Q: The target is a KaiB domain-containing protein from unclassified Candidatus Rokubacteria: MGKRPDRRESFVVRLYVADREATAVRAIANLEALCREFLPSGCELEIIDILREPQRGLDDSIMVTPTLIKLAPPPARRIFGDLSNRGRLLDAMGLTGLELSPPRP

The starting design is a 76-residue minibinder: MKKSKEEREKLEKELKKIFKEQYEKIKKELKEEGQPEEDIEIVEKAYERALKILKKYVGEGGFTKQEIYVMGFKSQ

Folding the sequences together gives this model.
């Protein structure tokens, strides 16, 4: 018997910041908390500082920092700011109304 | 010694084009994904701020394109 797919295991996200100032620190903390709570298998998280890697920001068309880009699973989504609005963060990640994950055995 | 008017106009035009292209790309992406109007407004305000910063620093001179780009999109 095959196991059903668990889409939460395939999350890939990038968080763009400009220096680790207070808003960026809150965004990182909020994202990490969400991943712990809803994606216990983890997600592939990359934090990019456009002051150090400005070309990465140009490549992904970053006009606001912090910006979270969810690359996987589809559809791709962008979320701006310190990610403090949990409902918006869950919705953008595709987890609102699709929170059907029981604790893993 | 001031940069020539022509040199400043060329730099400003080039950077405005880059910022506009990024803005239009993001706006299209947000609309295609059905993201709320609130997100489009955030990007629009960021674009407007970037244009103000561009105008300020091109007018002062002495900054590279990359420096002006980074200053335009730092955290809010």
């Amino acid at each position: 018997m095959g196991k059903r797919p668990d889409r939460r295991e395939s999350f890939v996200v990038r968080l763009y910041v400009a220096d680790r100032e207070a808003t960026a620190v809150r965004a990182i903390a909020n994202l990490e908390a969400l991943c712990r709570e809803f994606l216990p298998s983890g997600c592939e998280l990359e934090i990019i500082d456009i002051l150090r890697e400005p070309q990465r920001g140009l490549d992904d068309s970053i006009m606001v920092t912090p910006t979270l880009i969810k690359l996987a699973p589809p559809p791709a989504r962008r979320i701006f700011g310190d990610l403090s609005n949990r409902g918006r963060l869950l919705d953008a990640m595709g987890l609102t109304g699709l929170e059907l994950s029981p604790p893993r055995p | 010694m001031k940069k020539s008017k022509e040199e400043r106009e060329k730099l400003e035009k080039e950077l405005k084009k880059i910022f506009k292209e990024q803005y239009e790309k993001i706006k299209k992406e947000l609309k295609e994904e059905g993201q709320p109007e609130e997100d489009i407004e955030i990007v629009e305000k960021a674009y407007e701020r970037a244009l103000k910063i561009l105008k300020k620093y091109v007018g002062e001179g002495g900054f590279t394109k990359q420096e002006i780009y980074v200053m335009g999109f730092k955290s809010q």

Where do they meet?

A: The site centres on the target's loop from Ser61 to Thr65. On one side lie its Ile50, Leu51 and a helix bearing Pro54, Gly57 and Leu58; on the other, a strand from Arg77 to Phe80, with Arg88 nearby. All structures and binding changes here are computed predictions, unconfirmed by measurement. Each trial is built on and compared with the template, the best design so far.

Q: What comes of changing the binder's Glu29 to Tyr and Tyr69 to Glu?

A: The pair is predicted to diminish binding greatly. In the template, Glu29 on helix 1 forms a salt bridge with target Arg78, while Tyr69 on helix 3 lies against target Gly57 and Leu58 and hydrogen-bonds to nearby backbone. The variant cannot be placed reliably, and either substitution could be responsible.

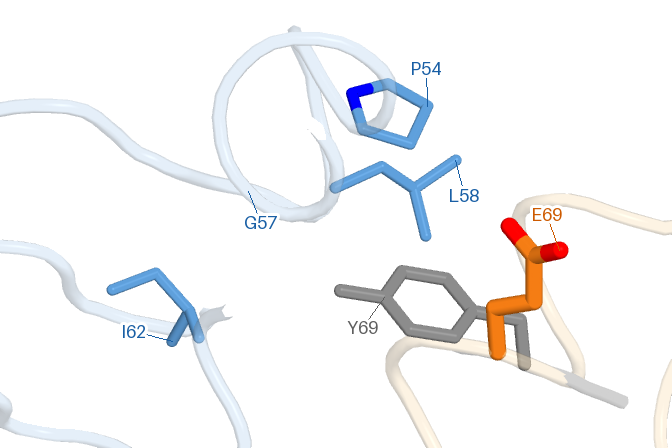
Tyr69 to Glu, with the old side chain gray, the new one orange, and target Pro54, Gly57, Leu58 and Ile62 blue. Dashes in these pictures mark polar contacts in a single prediction; the discussion ignores those that don't recur across predictions.

Q: And Ile26 to Arg with Val43 to Phe?

A: These are predicted to diminish binding. Phe43 on helix 2 keeps valine's contact with target Phe80 and adds Met63. On helix 1, however, Arg26 loses isoleucine's contact with target Met63 and brings positive charge beside target Arg78, whose salt bridge disappears. Repulsion may outweigh the added packing.

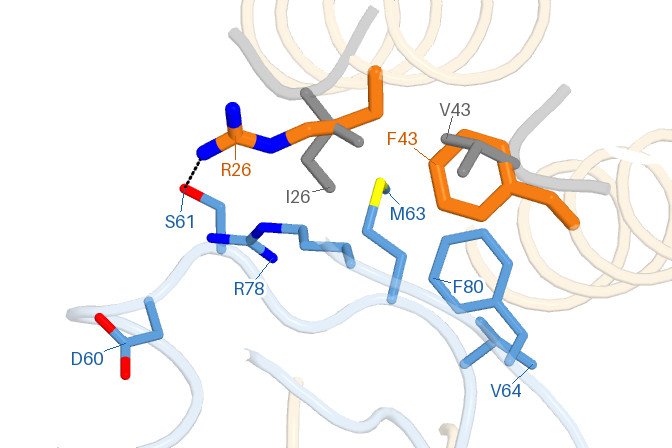
Ile26 to Arg and Val43 to Phe, near target Met63, Arg78 and Phe80.

Q: What about Glu29 to Arg and Gln35 to Met?

A: Diminished binding is predicted. Arg29 hydrogen-bonds to the backbone of target Ala76 but faces Arg78 with a like charge. In the binder's loop, Met35 cannot make glutamine's side-chain hydrogen bond to the target's Arg78 backbone. Both changes may contribute.

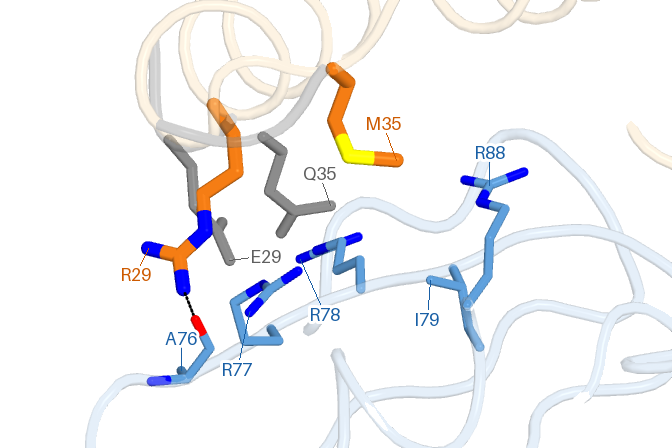
Glu29 to Arg and Gln35 to Met, with target Ala76, Arg77, Arg78 and Arg88.

Q: How do Glu29 to Val and Glu33 to Arg fare?

A: They are predicted to diminish binding sharply, and no dependable pose emerges. Helix 1 loses both the partner of target Arg78 and a glutamate grazing target Arg77. Making it more positive beside these arginines is plausibly unfavorable.

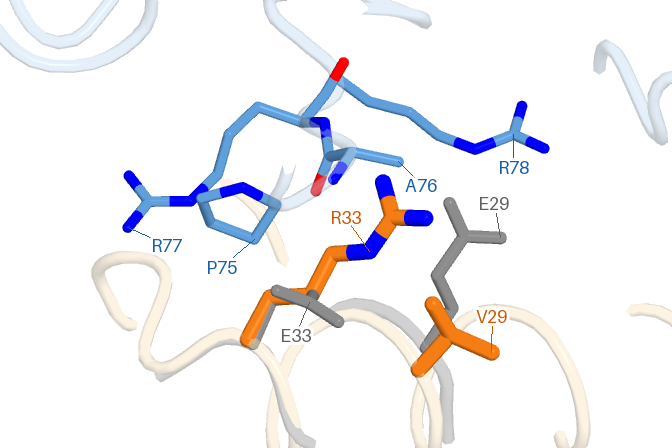
Glu29 to Val and Glu33 to Arg, overlaid on the earlier pose beside target Pro75 through Arg78.

Q: Suppose Glu29 to Tyr comes with Lys74 to Arg?

A: Predicted binding stays about the same. Tyr29 trades the salt bridge for packing against target Ala76 and Arg78, plus hydrogen bonds to backbone. Arg74 on helix 3, like the lysine, hardly reaches the target. Since Tyr29 is tolerated here, Glu69 becomes the likelier cause of the first trial's loss.

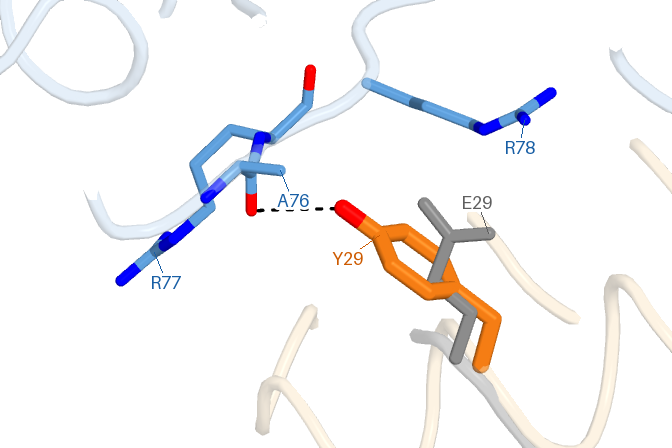
Glu29 to Tyr, with target Ala76, Arg77 and Arg78.

Q: What does Val70 to Gln do alone?

A: It is predicted to diminish binding. Valine on helix 3 rests against target Leu51; glutamine keeps that contact, adds Pro54 and hydrogen-bonds to the backbone of Ile50 and Leu51. These gains do not explain the loss, though burying a longer, polar side chain may be costly.

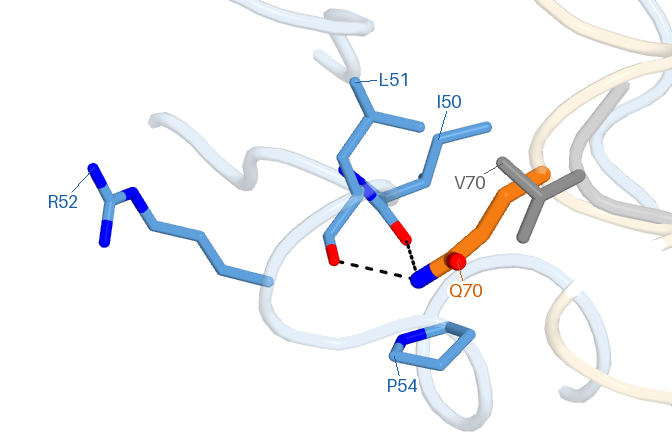
Val70 to Gln, beside target Ile50, Leu51 and Pro54.

Q: And Gln22 to Ser with Phe73 to Asp?

A: This trial is predicted to diminish binding, with the variant's placement uncertain. Gln22 on helix 1 and Phe73 on helix 3 both touch target Met63 in the template. A carboxylate probably suits that nonpolar neighbor poorly, but its effect is not isolated.

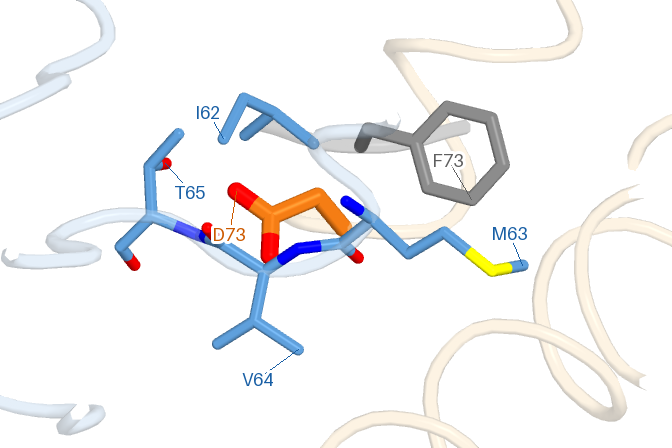
Phe73 to Asp, overlaid on the earlier pose beside target Ile62 through Thr65.

Q: What happens with Tyr23 to Phe?

A: Binding is predicted to be essentially unchanged. Either ring reaches from helix 1 to target Met63, so the hydroxyl seems dispensable. The starting design remains the template.

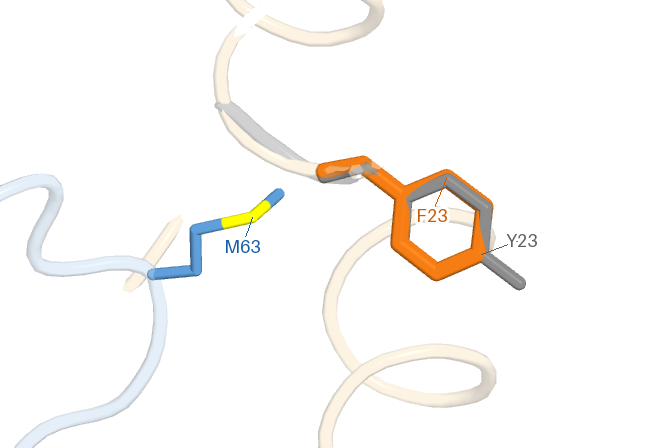
Tyr23 to Phe, next to target Met63.

Q: How about Gln22 to Met and Lys74 to Leu?

A: Together they are predicted to boost binding greatly, and both enter the template. Met22 keeps glutamine's contacts with target Ser61 and Met63, while Leu74 settles against target Ile50 and Thr65, where lysine made little contact. Nonpolar side chains probably suit this surface, even though binder Gln35 and Tyr69 give up some hydrogen bonding. Neither substitution can take sole credit.

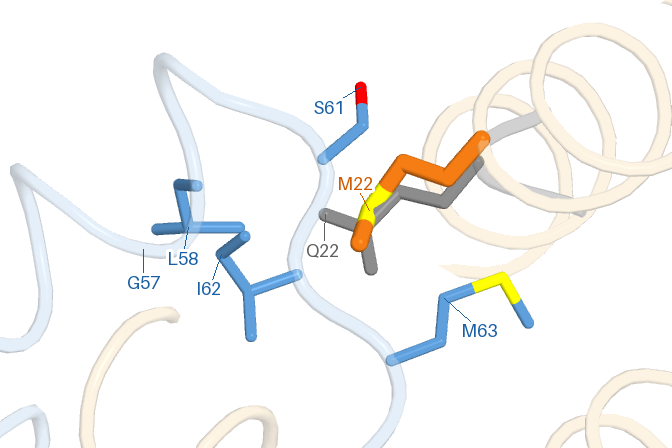
Gln22 to Met, with target Leu58, Ser61 and Met63.

Q: What follows from Tyr47 to Asn and Tyr69 to Asp?

A: The prediction is greatly diminished binding. Asn47 on helix 2 still touches target Met63, but Asp69 only grazes target Pro54, losing tyrosine's packing along that helix and its hydrogen bonds to the backbone of target Gly57 and Ile62. That points toward position 69.

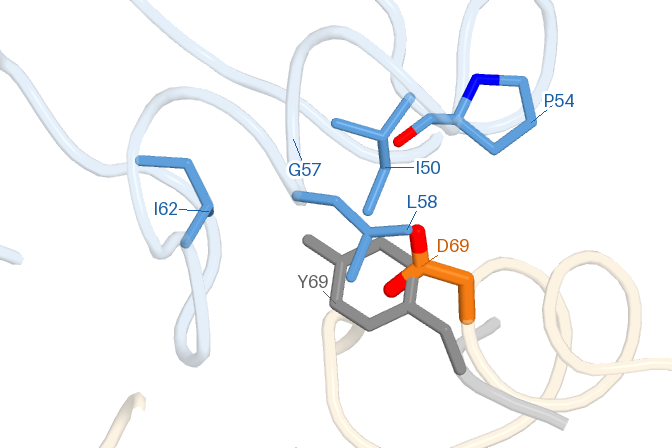
Tyr69 to Asp, with target Pro54, Gly57, Leu58 and Ile62.

Q: And Ala46 to Gly?

A: This substitution is predicted to boost binding and is carried forward. Both residues, on helix 2, only brush the target's central loop. Elsewhere, binder Phe73 gains contact with target Ile62, and binder Gln76 hydrogen-bonds to target Thr65. Removing the methyl group may let the loop fit more closely.

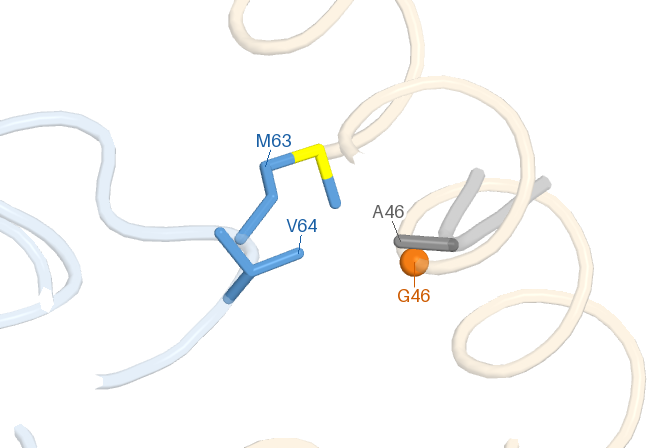
Ala46 to Gly, near target Met63 and Val64.

Q: What about Gln66 to Met with Tyr69 to Asp?

A: They are predicted to diminish binding severely. In the template, Gln66 on helix 3 touches target Pro54 and hydrogen-bonds to Gln55. Neither new residue holds a steady contact, and the binder shifts, suggesting that this stretch helps anchor it.

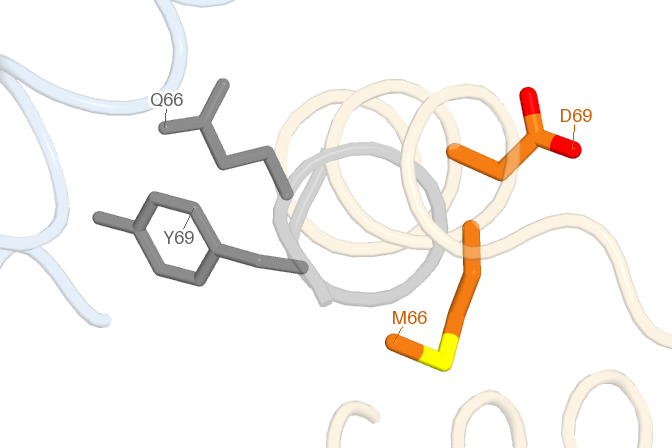
Gln66 to Met and Tyr69 to Asp, with the old binder overlaid on the new pose and no target residue near enough to draw.

Q: How do Glu33 to Asp and Tyr69 to Leu compare with the template?

A: Binding is predicted to diminish greatly. The shorter Asp33 loses the salt bridge that Glu33 now makes with target Arg77. Leu69 touches only target Leu58 and has no hydroxyl to offer the backbone, so hydrophobicity alone may be insufficient there.

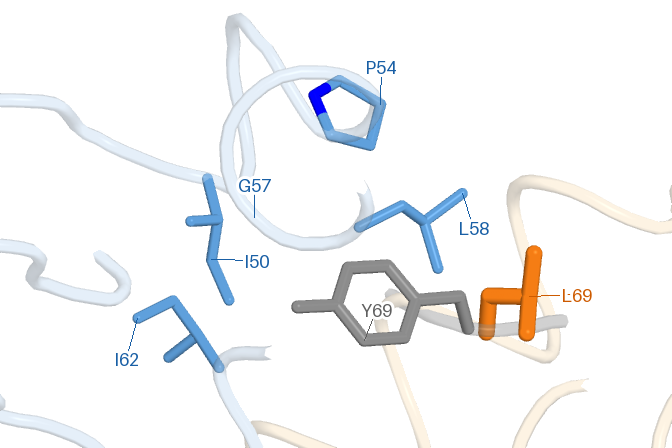
Tyr69 to Leu, beside target Pro54, Gly57, Leu58 and Ile62.

Q: And Glu33 to Trp with Val70 to Asp?

A: This pair is predicted to diminish binding steeply. Trp33 lies against target Ala76 and Arg77 but forfeits the salt bridge. Asp70 loses valine's packing with target Leu51 and Pro54, consistent with the earlier hint that polar residues suit this position poorly.

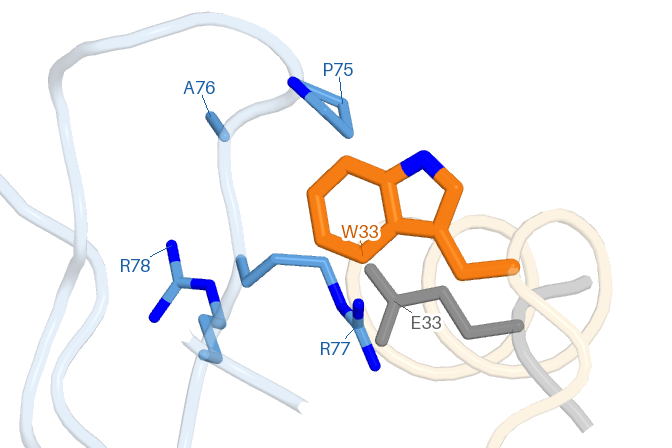
Glu33 to Trp, with target Pro75 through Arg78.

Q: What do Ile26 to Leu and Phe73 to Trp do?

A: They are predicted to diminish binding greatly. Leu26 keeps target Ser61 and Arg78 and adds Met63; Trp73 loses target Ile62 but gains Ala18 and Leu51. The contacts offer no clear explanation, although side-chain shape may matter.

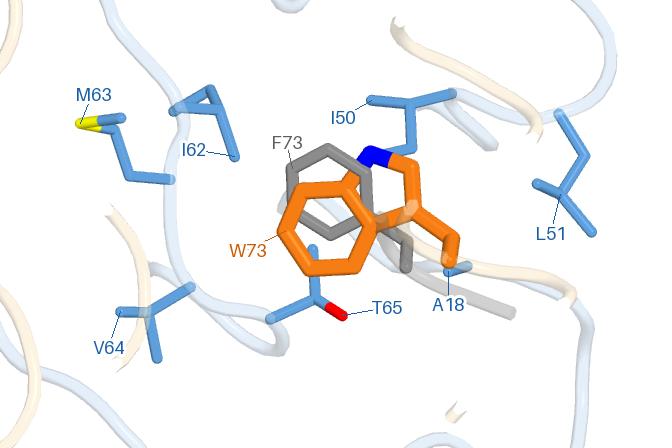
Phe73 to Trp, among target Ala18, Ile50, Leu51 and Ile62 through Thr65.

Q: What if Phe73 to Trp accompanies Ile26 to Tyr?

A: Greatly diminished binding is predicted again, this time without a trustworthy pose. The template's Phe73 nestles against target Ile50 and the central loop, where tryptophan may be too bulky. Both trials also alter binder Ile26, however, so the cause stays open.

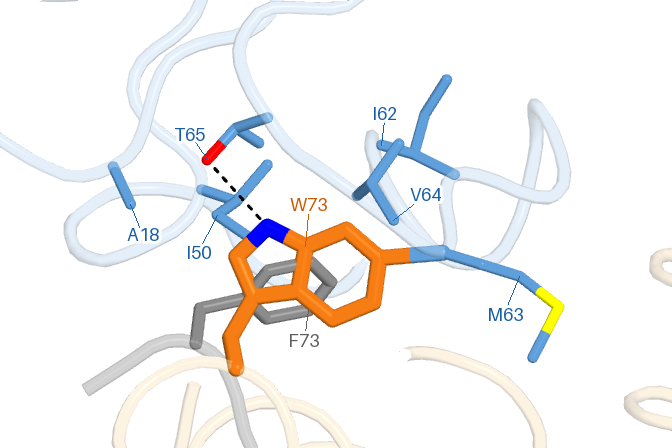
Phe73 to Trp, with target Ala18, Ile50 and Ile62 through Thr65.

Q: How about Met22 to Ser and Pro36 to Gln?

A: Little change in binding is predicted. Ser22 still touches target Ser61 and Met63, while Gln36 in the binder's loop largely loses proline's contact with target Arg88. Methionine thus seems dispensable, hinting that Leu74 mattered more in their shared trial.

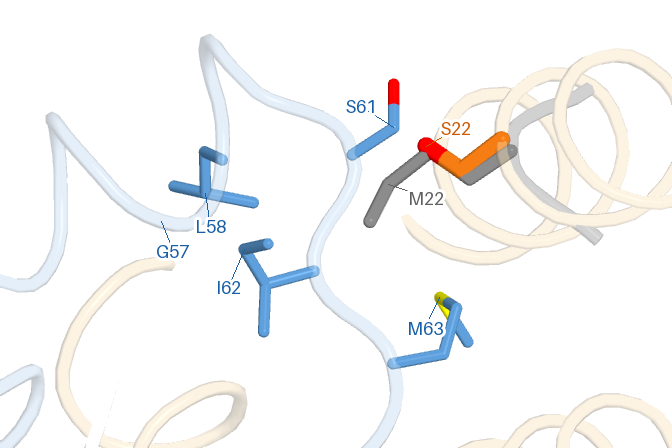
Met22 to Ser, near target Leu58, Ser61 and Met63.

Q: And Glu33 to Ala with Gln76 to Met?

A: Predicted binding holds about level, so neither is kept. Ala33 loses the salt bridge to target Arg77. At the binder's tip, Met76 meets target Val64, Phe80 and Gly81 and bonds to Thr65 through its backbone. Either the effects offset each other or both are small.

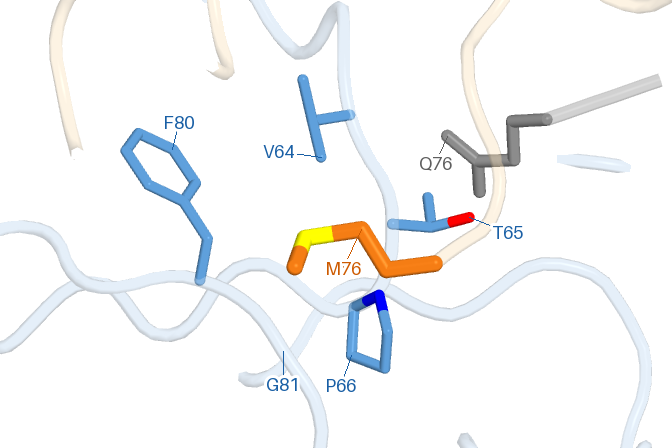
Gln76 to Met, with the old binder overlaid on the new pose beside target Val64, Thr65, Phe80 and Gly81.

Q: What comes of Gly59 to Pro and Val70 to Ala?

A: They are predicted to boost binding, and both join the template. Position 59 on helix 2 has no lasting target contact before or after, and Ala70 only skims target Leu51 and Pro54, where valine packed. Those contacts do not explain the gain. A smaller side chain might ease the fit, or proline might stiffen the binder.

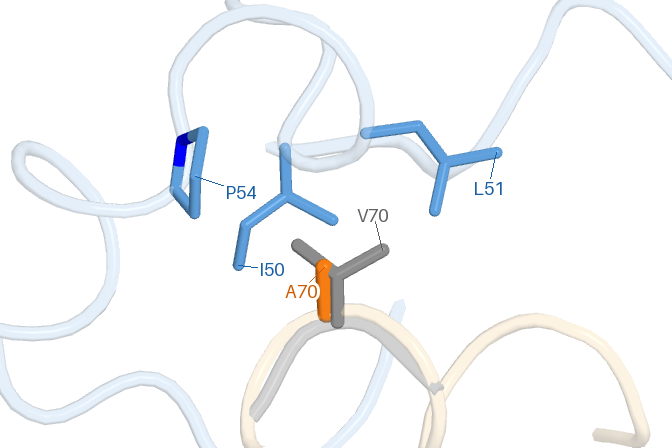
Val70 to Ala, beside target Ile50, Leu51 and Pro54.

Q: Which design is best overall?

A: The one carrying Gln22 to Met, Ala46 to Gly, Gly59 to Pro, Val70 to Ala and Lys74 to Leu, which is predicted to bind far better than the start, with a confidently modelled interface: MKKSKEEREKLEKELKKIFKEMYEKIKKELKEEGQPEEDIEIVEKGYERALKILKKYVPEGGFTKQEIYAMGFLSQ

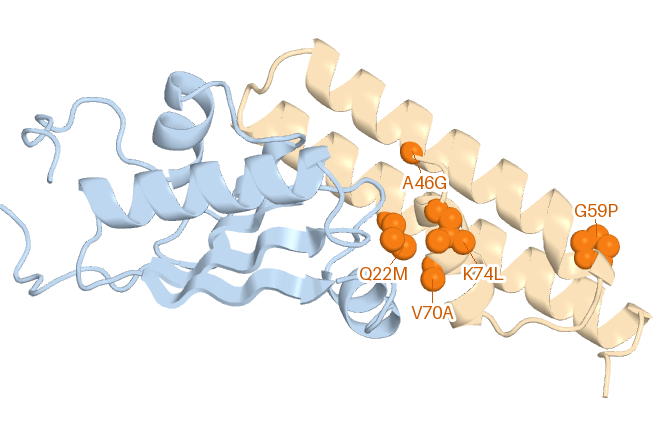
The final complex, with the target pale blue, the binder pale orange and side chains that differ from the start as orange spheres.

Q: What does this target want from a binder?

A: The predictions favor a close, largely nonpolar fit around its central loop. On helix 3, that means Tyr69 for packing and hydrogen bonds to backbone, Phe73 against the loop, a small nonpolar residue at 70 and leucine at 74. Glycine is favored at binder position 46, while 22 and 23 allow some variation. The best design also keeps Ile26 and Tyr47 against target Met63, Leu30, Ile42 and Val43 against target Phe80, and Glu29 and Asp39 paired with target Arg78 and Arg88, respectively.

The predictions disfavor replacing binder Tyr69, Phe73 or Ile26, placing a polar residue at 70, or setting arginine opposite the target's Arg77 and Arg78, though most of that evidence comes from paired substitutions.